# Reshaping a Nanobody Interface on a DUF7344 Domain Protein

The target is a DUF7344 domain-containing protein from the archaeon Halorubrum; the sequence shown may be one domain of it. The binder is a nanobody, a single antibody domain that reaches its target mainly through three loops, CDR1 to CDR3. Structures and outcomes alike are computed, not measured: each verdict is an in silico prediction, resting on how favorably a model judges the interface. Whether any of these designs binds in reality is unknown.

Target sequence: MPNDLSTSDILTVLAERRRRLLLRLLRDARTPLPVTELAERIGEYESGGPESSDPLSIRLRLRHAHLPKLEAAAVVEFDEGKGTVRPARNFDVLVRFLEKVEAGERSRSDR

Starting nanobody: QVQLQESGGGLVQPGGSLRLSCAASGTISGLNAAGWYRQAPGKERELVASILLETITNYAESVEGRFTISRDNVKNTLYLQMNSLKPEDTAMYYCRDFESRSWGQGTQVTVSS

In silico complex, binder last:
């Protein structure tokens, strides 16, 4: 129970699109990912949209806004020495929740 | 920017209790996303407990049910209540603020019969 995330906790962590993108990228990777690669790939996903930003700006927001929340919720670990991010204890529960959301979206919008 | 000061470590017998404190000072609201780590001699530093805001907590399996992390928002202080201490809990304990990425200097906990 102390380590079980409530539905509210999961929704709080998943509220931000960039956090959801980060989780998807880590799910698909077989190794820890550099924060720089995460920022670049998020920037590519957002390019052409109204929230397009350069990778350096995204990296700063990851380091100081998004990763702190994911780390504190034990969803990821951030190795500052290597600059890499990897799944932690609560990663799988969040990813399973995210996969249900993605399956619903694909059924409706072919995404 | 955020300075962290741990206290409350010491020598304790197995089965005993200690309460660690980490006071944050500096520019802003430290410890909203924070954790306690420990490092035993010859081992890597490991996360013991973490807290997001005041509701989302997480514990290493080895301490679950024995340790409790909490935060006092008024004092801007992070706590780790450690009960039922075992020799395996012997380590240097560090406080971490994830937003500023600051570490404290550590406080030693030694559990010995």
């Amino acid at each position: 129970m102390p380590n079980d995330l409530s539905t509210s906790d999961i929704l709080t962590v998943l509220a931000e699109r960039r956090r959801r993108l980060l989780l998807r990228l880590l799910r698909d990777a077989r190794t820890p990912l550099p924060v720089t690669e995460l920022a670049e790939r998020i920037g590519e996903y957002e390019s052409g949209g109204p929230e397009s930003s350069d990778p350096l700006s995204i990296r700063l927001r990851l380091r100081h806004a998004h990763l702190p929340k994911l780390e504190a919720a034990a969803v990821v670990e951030f190795d500052e020495g290597k600059g890499t991010v990897r799944p932690a204890r609560n990663f799988d529960v969040l990813v399973r929740f995210l996969e249900k959301v993605e399956a619903g979206e694909r059924s409706r919008s072919d995404r | 920017q955020v300075q962290l000061q741990e206290s409350g470590g010491g020598l304790v017998q197995p089965g005993g209790s200690l309460r660690l404190s980490c006071a944050a000072s500096g520019t802003i609201s430290g410890l909203n996303a924070a954790g306690w780590y420990r490092q035993a001699p010859g081992k890597e530093r490991e996360l013991v407990a973490s807290i997001l805001l005041e509701t989302i907590t997480n514990y290493a399996e080895s301490v679950e049910g024995r340790f409790t992390i909490s935060r006092d928002n008024v004092k801007n202080t992070l706590y780790l209540q450690m009960n039922s201490l075992k020799p395996e809990d012997t380590a240097m304990y560090y406080c971490r603020d994830f937003e500023s990425r600051s570490w404290g200097q550590g406080t030693q906990v030694t559990v010995s019969s």

Residues are numbered sequentially along each chain shown, not by an antibody scheme.

In the starting model, the nanobody sits against a helical surface of the target that includes Pro68, Lys69, Glu71, Ala72 and Ala73, and it also reaches nearby loops. From CDR1, Ala33 meets the target's Pro68. From CDR2, the Ser50 side chain hydrogen-bonds to the backbone of Ala72, Leu52 lies on Lys69, Ile56 touches Asp9 and Ala73, and Asn58 covers Ala74. Tyr59 rests on Pro2 while its own backbone hydrogen-bonds to Asn3 and Arg89. Framework residue Glu64 also bonds to Asn3. From CDR3, Phe98 covers Pro68, Glu71 and Ala72, Glu99 sits by Pro68 with a backbone hydrogen bond to His64, and Arg96 and Arg101 form salt bridges with target acids, Arg96 with Glu80 and Arg101 with both Glu71 and Glu80.

Each candidate below changes the template, meaning the best design up to that point. The starting design is the first template.

**Candidate 1.** The substitution is E54S, in CDR2. Glu54 has no lasting contact with the target in the template. Against the target, E54S makes for a better binder, by the model's prediction, and Ser54 is carried forward into the template. The new serine makes no lasting contact either, so the contacts do not explain the gain.

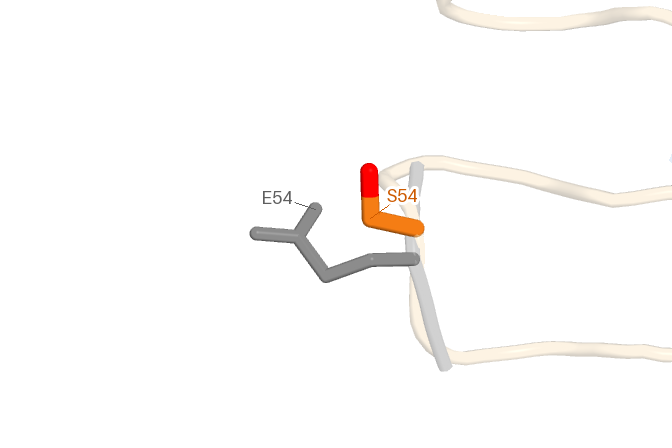
Close-up of E54S, with the old side chain in gray and the new one in orange; no target residue (these are drawn in blue) is close enough to appear. Here and below, any dashes link polar atoms that lie close in one sampled model; the text follows the consensus of the predictions, so the two can differ.

**Candidate 2.** The substitutions are A33L + S50V + N58V, one in CDR1 and two in CDR2. In the template, Ala33 meets the target's Pro68, the Ser50 side chain bonds to the backbone of Ala72, and Asn58 covers Ala74. After A33L + S50V + N58V, the binder is predicted to bind far more loosely, and the template stands. The model finds no placement it trusts, so there are no new contacts to read. Valine cannot make serine's hydrogen bond, which may contribute, but the three changes are not separated.

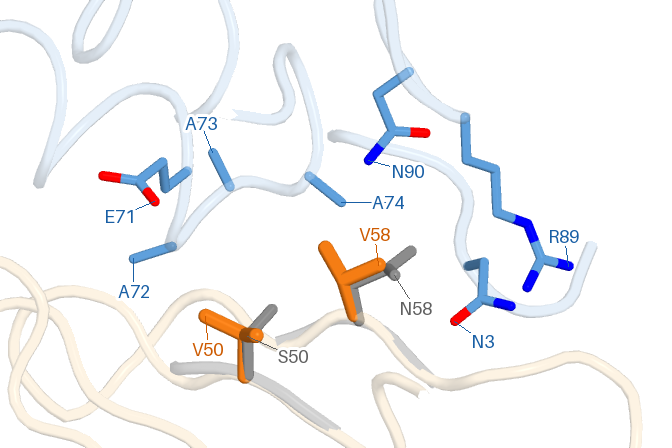
Close-up of S50V and N58V, laid onto the earlier design's pose, with target residues including Ala72, Ala73 and Ala74.

**Candidate 3.** The substitutions are G30S + F98L + E99Q, the first in CDR1 and the others in CDR3. Gly30 has no lasting target contact, Phe98 covers Pro68, Glu71 and Ala72, and Glu99 sits by Pro68 with its backbone bonded to His64. If G30S + F98L + E99Q is made, binding to the target is predicted to be better, and all three join Ser54 in the template. Leu98 keeps Pro68 and Ala72 but gives up Glu71, Gln99 keeps both of its predecessor's contacts, and Ser30 touches nothing lastingly. Elsewhere, a salt bridge between the binder's Glu64 and the target's Arg89 disappears. The contacts do not show which change brings the benefit.

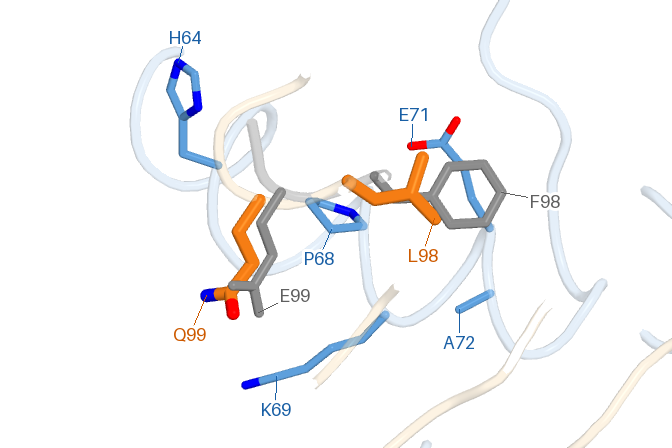
Close-up of F98L and E99Q, with target residues His64, Pro68, Lys69, Glu71 and Ala72.

**Candidate 4.** The substitution is L52R, in CDR2. Leu52 lies on the target's Lys69. Against the target, L52R makes for a much worse binder, the model predicts, and the template is unchanged. No reliable pose emerges. A likely reason is that arginine brings a positive charge to a spot beside a lysine, where like charges repel.

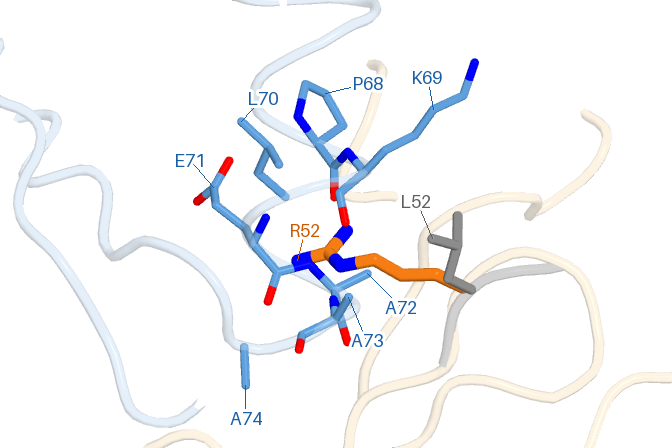
Close-up of L52R, laid onto the earlier design's pose, with target residues including Lys69, Ala72 and Ala73.

**Candidate 5.** The substitution is L98F, in CDR3, which restores the starting residue at this one position. Leu98 covers the target's Pro68 and Ala72. After L98F, the binder is expected to bind more loosely, and the template keeps Leu98. Phe98 regains Glu71 alongside Pro68 and Ala72, and Arg101 presses on Glu80, but the backbone hydrogen bond from Gln99 to His64 is lost. That loss may outweigh the added contact. The result also suggests that leucine contributes to the gain seen in candidate 3.

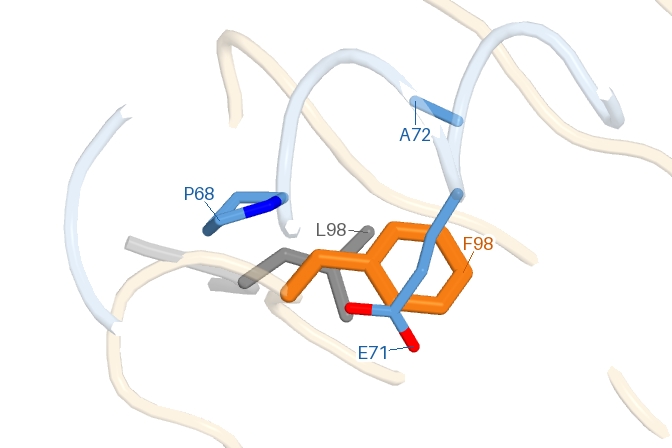
Close-up of L98F, with target residues Pro68, Glu71 and Ala72.

**Candidate 6.** The substitution is R101L, in CDR3. In the template, the Arg101 side chain hydrogen-bonds to the backbone of the target's Arg63, forms salt bridges with Glu71 and Glu80, and lies against Arg63 and Phe78, despite the like charge of Arg63. If R101L is made, binding to the target is predicted to be far poorer, so Arg101 stays. The model offers no dependable pose. Leucine has no charge with which to pair the two acids, a probable part of the cost.

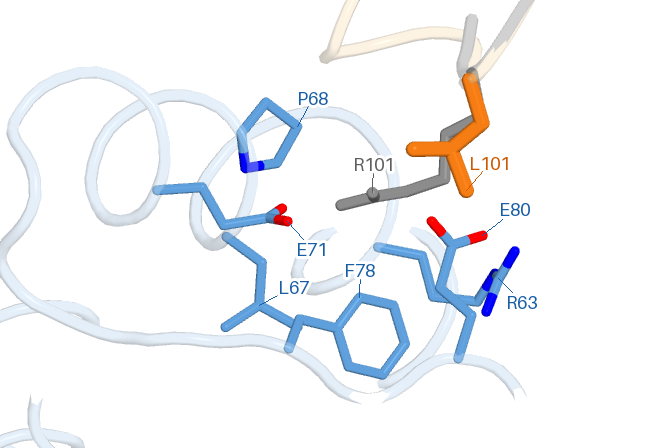
Close-up of R101L, laid onto the earlier design's pose, with target residues including Arg63, Glu71, Phe78 and Glu80.

**Candidate 7.** The substitution is L98S, in CDR3. Leu98 covers Pro68 and Ala72 on the target. Against the target, L98S is predicted to make for a much worse binder, and the template is kept. The binder no longer settles into a convincing position. Serine is small and polar, so it probably covers these two nonpolar residues poorly.

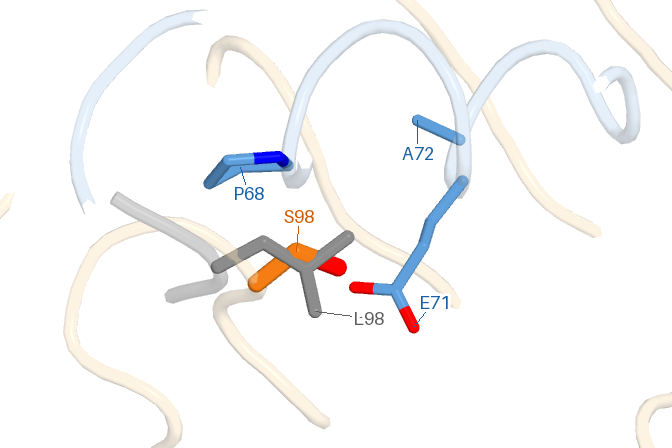
Close-up of L98S, with target residues Pro68, Glu71 and Ala72.

**Candidate 8.** The substitutions are A34K + I51F + S100E, one in each CDR. All three template residues sit at the margin of the contact: Ala34 and Ile51 graze the target's Ala72, and Ser100 grazes His64. After A34K + I51F + S100E, the binder is predicted to bind far more loosely, and none of the three is carried forward. No trustworthy pose is found. Each new side chain is larger than the old one, and crowding is a plausible cause, though the blame cannot be divided among them.

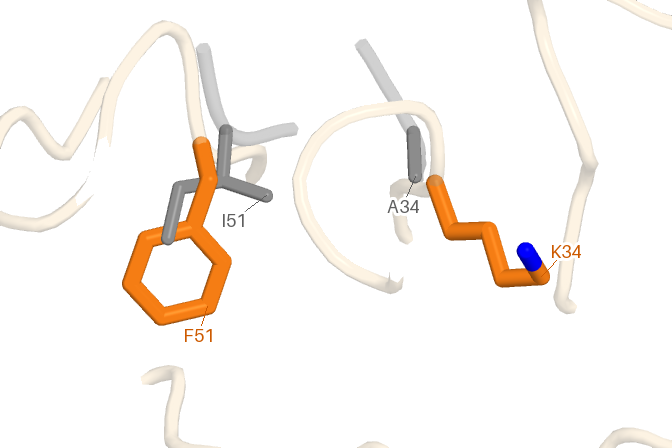
Close-up of A34K and I51F, with no target residue close enough to be drawn.

**Candidate 9.** The substitution is L52W, in CDR2. Leu52 lies on the target's Lys69. If L52W is made, binding to the target is expected to be far poorer, and the template retains leucine. The model reaches no firm pose. Tryptophan is much bulkier than leucine and is probably too large for this spot.

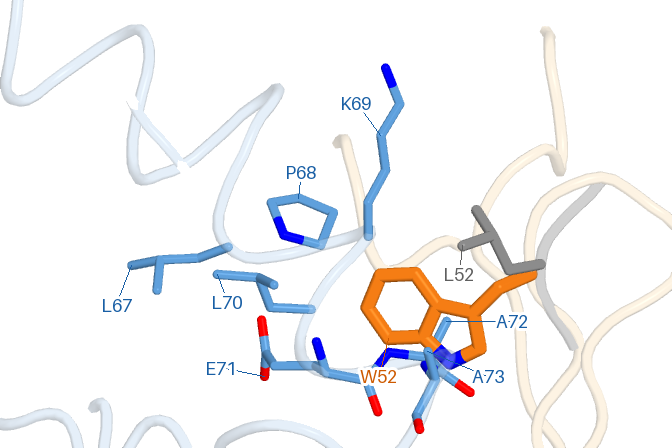
Close-up of L52W, laid onto the earlier design's pose, with target residues including Pro68, Lys69, Ala72 and Ala73.

**Candidate 10.** The substitution is L52Y, in CDR2, where Leu52 lies on the target's Lys69. Against the target, L52Y makes for a much worse binder, according to the prediction, and the template does not change. Tyr52 still reaches Lys69, but the binder as a whole shifts on the target. Size again offers a likely explanation, since tyrosine is also larger than leucine.

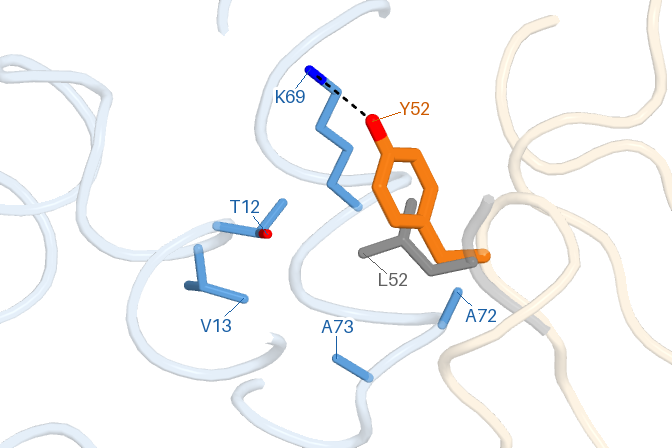
Close-up of L52Y, with target residues Thr12, Val13, Lys69, Ala72 and Ala73.

**Candidate 11.** The substitutions are L52A + Y59F + R96K, two in CDR2 and one in CDR3. Leu52 lies on the target's Lys69, Tyr59 rests on Pro2 with backbone bonds to Asn3 and Arg89, and Arg96 forms a salt bridge with Glu80. After L52A + Y59F + R96K, the binder is predicted to bind about as before, and the template is left as it was. Ala52 touches Lys69, Ala72 and Ala73; Phe59 keeps only the bond to Asn3; Lys96 keeps the salt bridge. Ala33 and Leu53 gain contact with Lys69, and Leu53 with Thr12, while the hydrogen bonds from Gln99 to His64 and from Arg101 to Arg63 are lost. Gains and losses may roughly cancel.

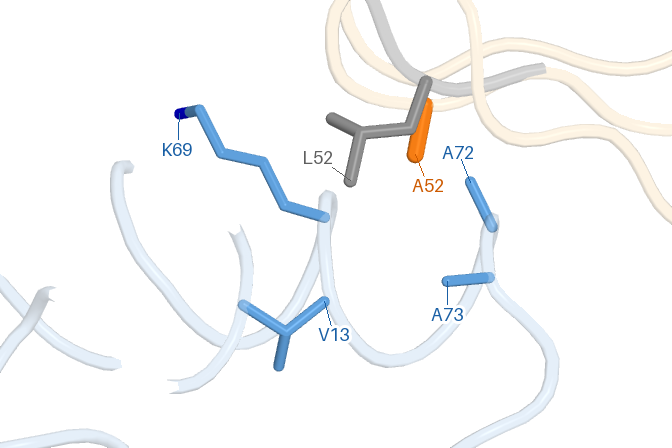
Close-up of L52A, with target residues Val13, Lys69, Ala72 and Ala73.

**Candidate 12.** The substitutions are R96G + L98K + R101Y, all in CDR3. Arg96 pairs with the target's Glu80, Leu98 covers Pro68 and Ala72, and Arg101 pairs with Glu71 and Glu80 while bonding to the backbone of Arg63. If R96G + L98K + R101Y is made, binding to the target is predicted to be far poorer, and the template stands. No pose earns confidence. The set removes two positive charges that face target acids, a likely handicap, but the individual shares are unknown.

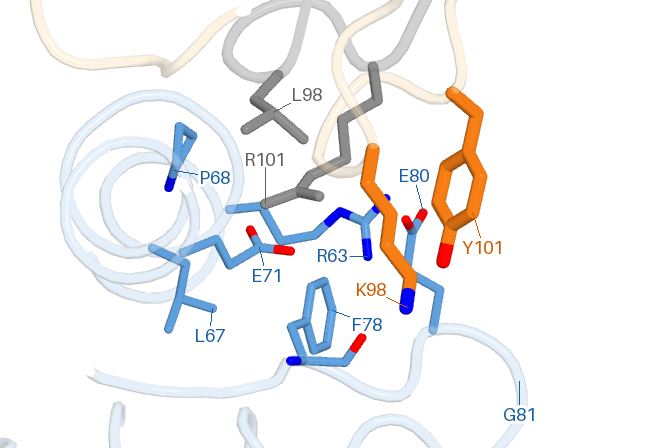
Close-up of L98K and R101Y, laid onto the earlier design's pose, with target residues including Pro68, Glu71, Phe78 and Glu80.

**Candidate 13.** The substitution is S100R, in CDR3. Ser100 only grazes the target's His64. Against the target, S100R is predicted to make for a much worse binder, and serine remains in the template. Arg100 finds no lasting partner on the target. Arginine's size may be the problem, but the contacts alone do not settle it.

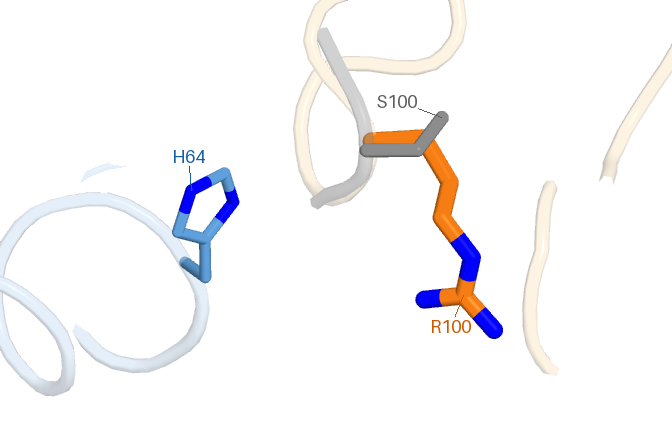
Close-up of S100R, with target residue His64.

**Candidate 14.** The substitution is I56R, in CDR2. Ile56 touches the target's Asp9 and Ala73. After I56R, the binder is predicted to bind far more loosely, and the template keeps isoleucine. The model cannot place the complex with confidence. An opposite charge nearby, on Asp9, evidently does not rescue the change; the loss of a compact nonpolar side chain may matter more.

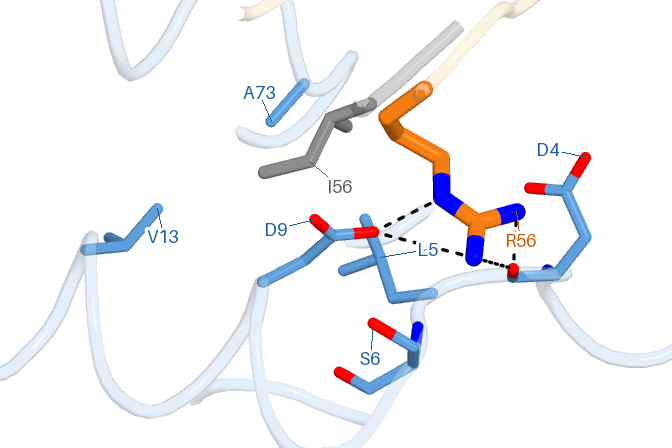
Close-up of I56R, with target residues including Asp9, Val13 and Ala73.

**Candidate 15.** The substitution is R101K, in CDR3. Arg101 pairs with the target's Glu71 and Glu80, bonds to the backbone of Arg63, and lies against Arg63 and Phe78. If R101K is made, binding to the target is predicted to be far poorer, and the template holds on to arginine. No credible pose results. Lysine keeps the positive charge, so charge alone seems insufficient; arginine's greater capacity for hydrogen bonding may be needed too.

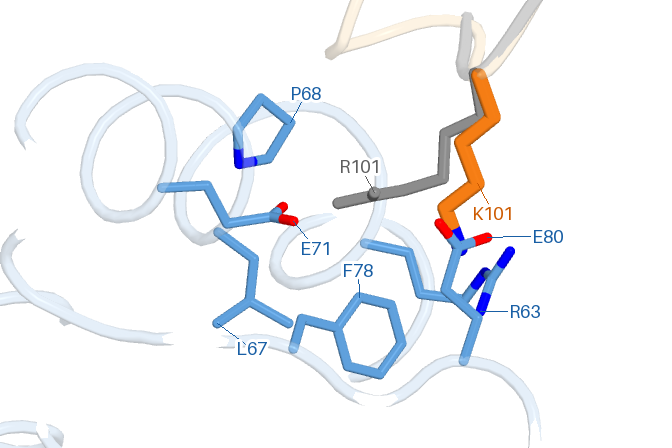
Close-up of R101K, laid onto the earlier design's pose, with target residues including Arg63, Glu71, Phe78 and Glu80.

**Candidate 16.** The substitutions are A33L + R96S + Q99R, the first in CDR1 and the others in CDR3. Ala33 meets the target's Pro68, Arg96 pairs with Glu80, and Gln99 sits by Pro68 with its backbone bonded to His64. Against the target, A33L + R96S + Q99R makes for a much worse binder, by prediction, and the template is unchanged. The pose is again unreliable. Serine cannot form the salt bridge to Glu80, one possible factor among three untested separately here.

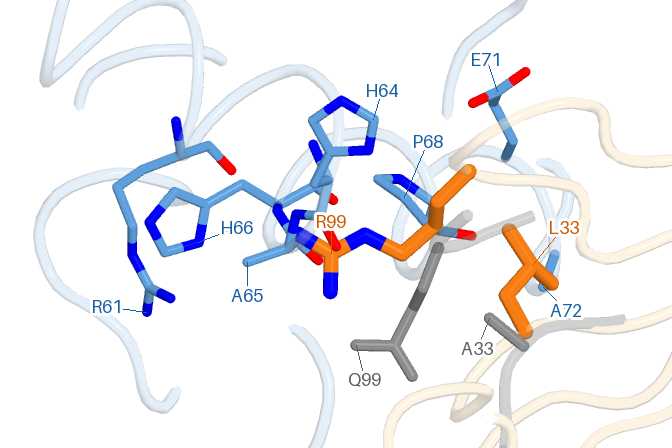
Close-up of A33L and Q99R, laid onto the earlier design's pose, with target residues including His64, Pro68, Glu71 and Ala72.

**Candidate 17.** The substitution is S50W, in CDR2. The Ser50 side chain hydrogen-bonds to the backbone of the target's Ala72 and rests on the same residue. After S50W, the binder is predicted to bind far more loosely, and serine stays in the template. The model gives no pose worth trusting. Tryptophan is far larger than serine and probably does not fit where serine sits so close to the target.

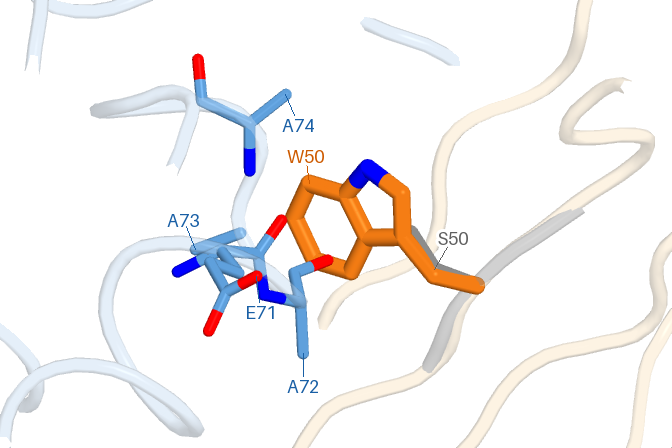
Close-up of S50W, laid onto the earlier design's pose, with target residues Glu71, Ala72, Ala73 and Ala74.

**Candidate 18.** The substitutions are L53Y + N58S + R101T, two in CDR2 and one in CDR3. Leu53 grazes the target's Thr12, Asn58 covers Ala74, and Arg101 pairs with Glu71 and Glu80 while bonding to the backbone of Arg63. If L53Y + N58S + R101T is made, binding to the target is predicted to be far poorer, and the template is retained. No secure pose is found. Threonine carries no charge to answer the two acids, a likely contributor, though the other two changes cannot be cleared.

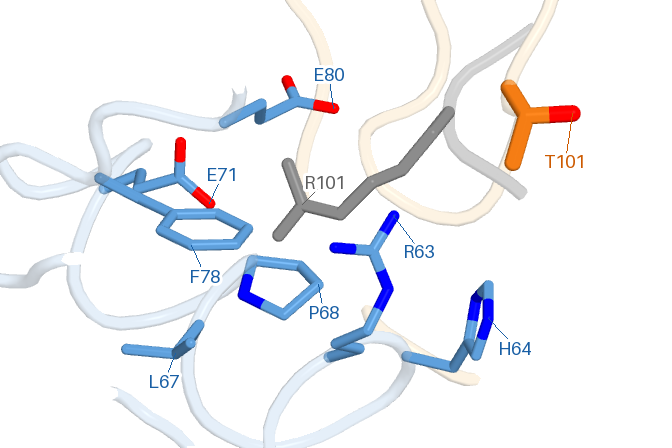
Close-up of R101T, laid onto the earlier design's pose, with target residues including Arg63, Glu71, Phe78 and Glu80.

**Candidate 19.** The substitution is Q99L, in CDR3. Gln99 sits by the target's Pro68, and its backbone hydrogen-bonds to His64. Against the target, Q99L is predicted to make for a much worse binder, and the template keeps glutamine. The model again lacks a pose it can stand behind. Leucine gives up a polar side chain, which may matter, but the listed contacts do not explain so large a drop.

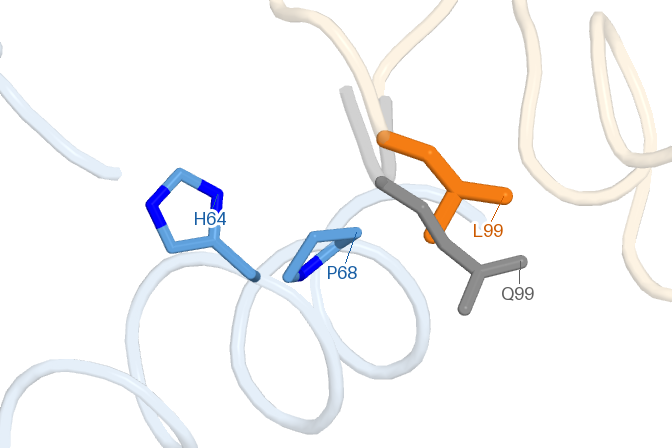
Close-up of Q99L, with target residues His64 and Pro68.

The best design overall is therefore the template set by candidate 3, which carries G30S + E54S + F98L + E99Q. It is predicted to bind far better than the starting design, and the model has moderate confidence in its interface.

Final nanobody: QVQLQESGGGLVQPGGSLRLSCAASGTISSLNAAGWYRQAPGKERELVASILLSTITNYAESVEGRFTISRDNVKNTLYLQMNSLKPEDTAMYYCRDLQSRSWGQGTQVTVSS

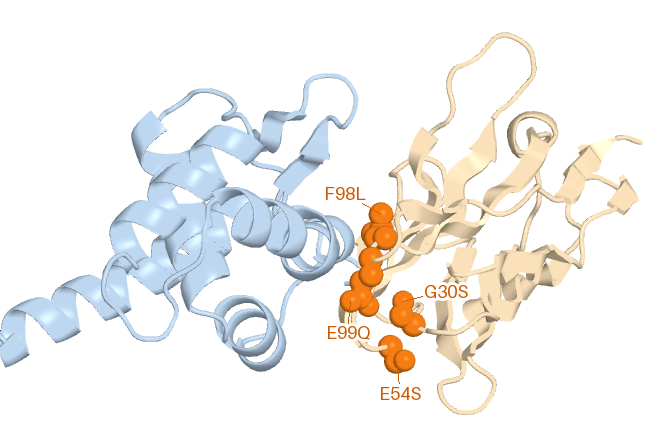
The whole final complex, with the target in pale blue, the binder in pale orange, and the side chains that differ from the start as orange spheres.

**What this target wants from a binder**

The predictions favor a nanobody that lays small and medium-sized side chains on the target's helical surface and answers its acids with arginine. Position 101 is the clearest case. Arginine there meets Glu71, Glu80 and the backbone of Arg63, and neither leucine nor lysine replaces it alone; tyrosine and threonine also fail, though in company. At position 96 a positive charge facing Glu80 looks useful: lysine is tolerated within a neutral set, while glycine and serine appear only in sets that fail.

Position 98 calls for a medium-sized nonpolar side chain over Pro68 and Ala72. Leucine is favored over phenylalanine, and serine does much worse. At position 52, beside Lys69, leucine serves well and alanine is tolerated in combination, whereas arginine, tryptophan and tyrosine each fail alone, so bulk is best avoided. Position 50 favors serine, small and able to bond to the backbone of Ala72; tryptophan fails alone and valine fails in company. Position 56 favors isoleucine over arginine, despite Asp9 nearby.

Position 99 favors glutamine over leucine, and position 100 favors serine over arginine, for reasons the contacts leave partly open. Changes at 33 and 58 fail only within sets, so their own effects remain uncertain. Finally, E54S shows that a residue without lasting target contact can still shift the prediction, while the separate contributions of G30S and E99Q are unresolved.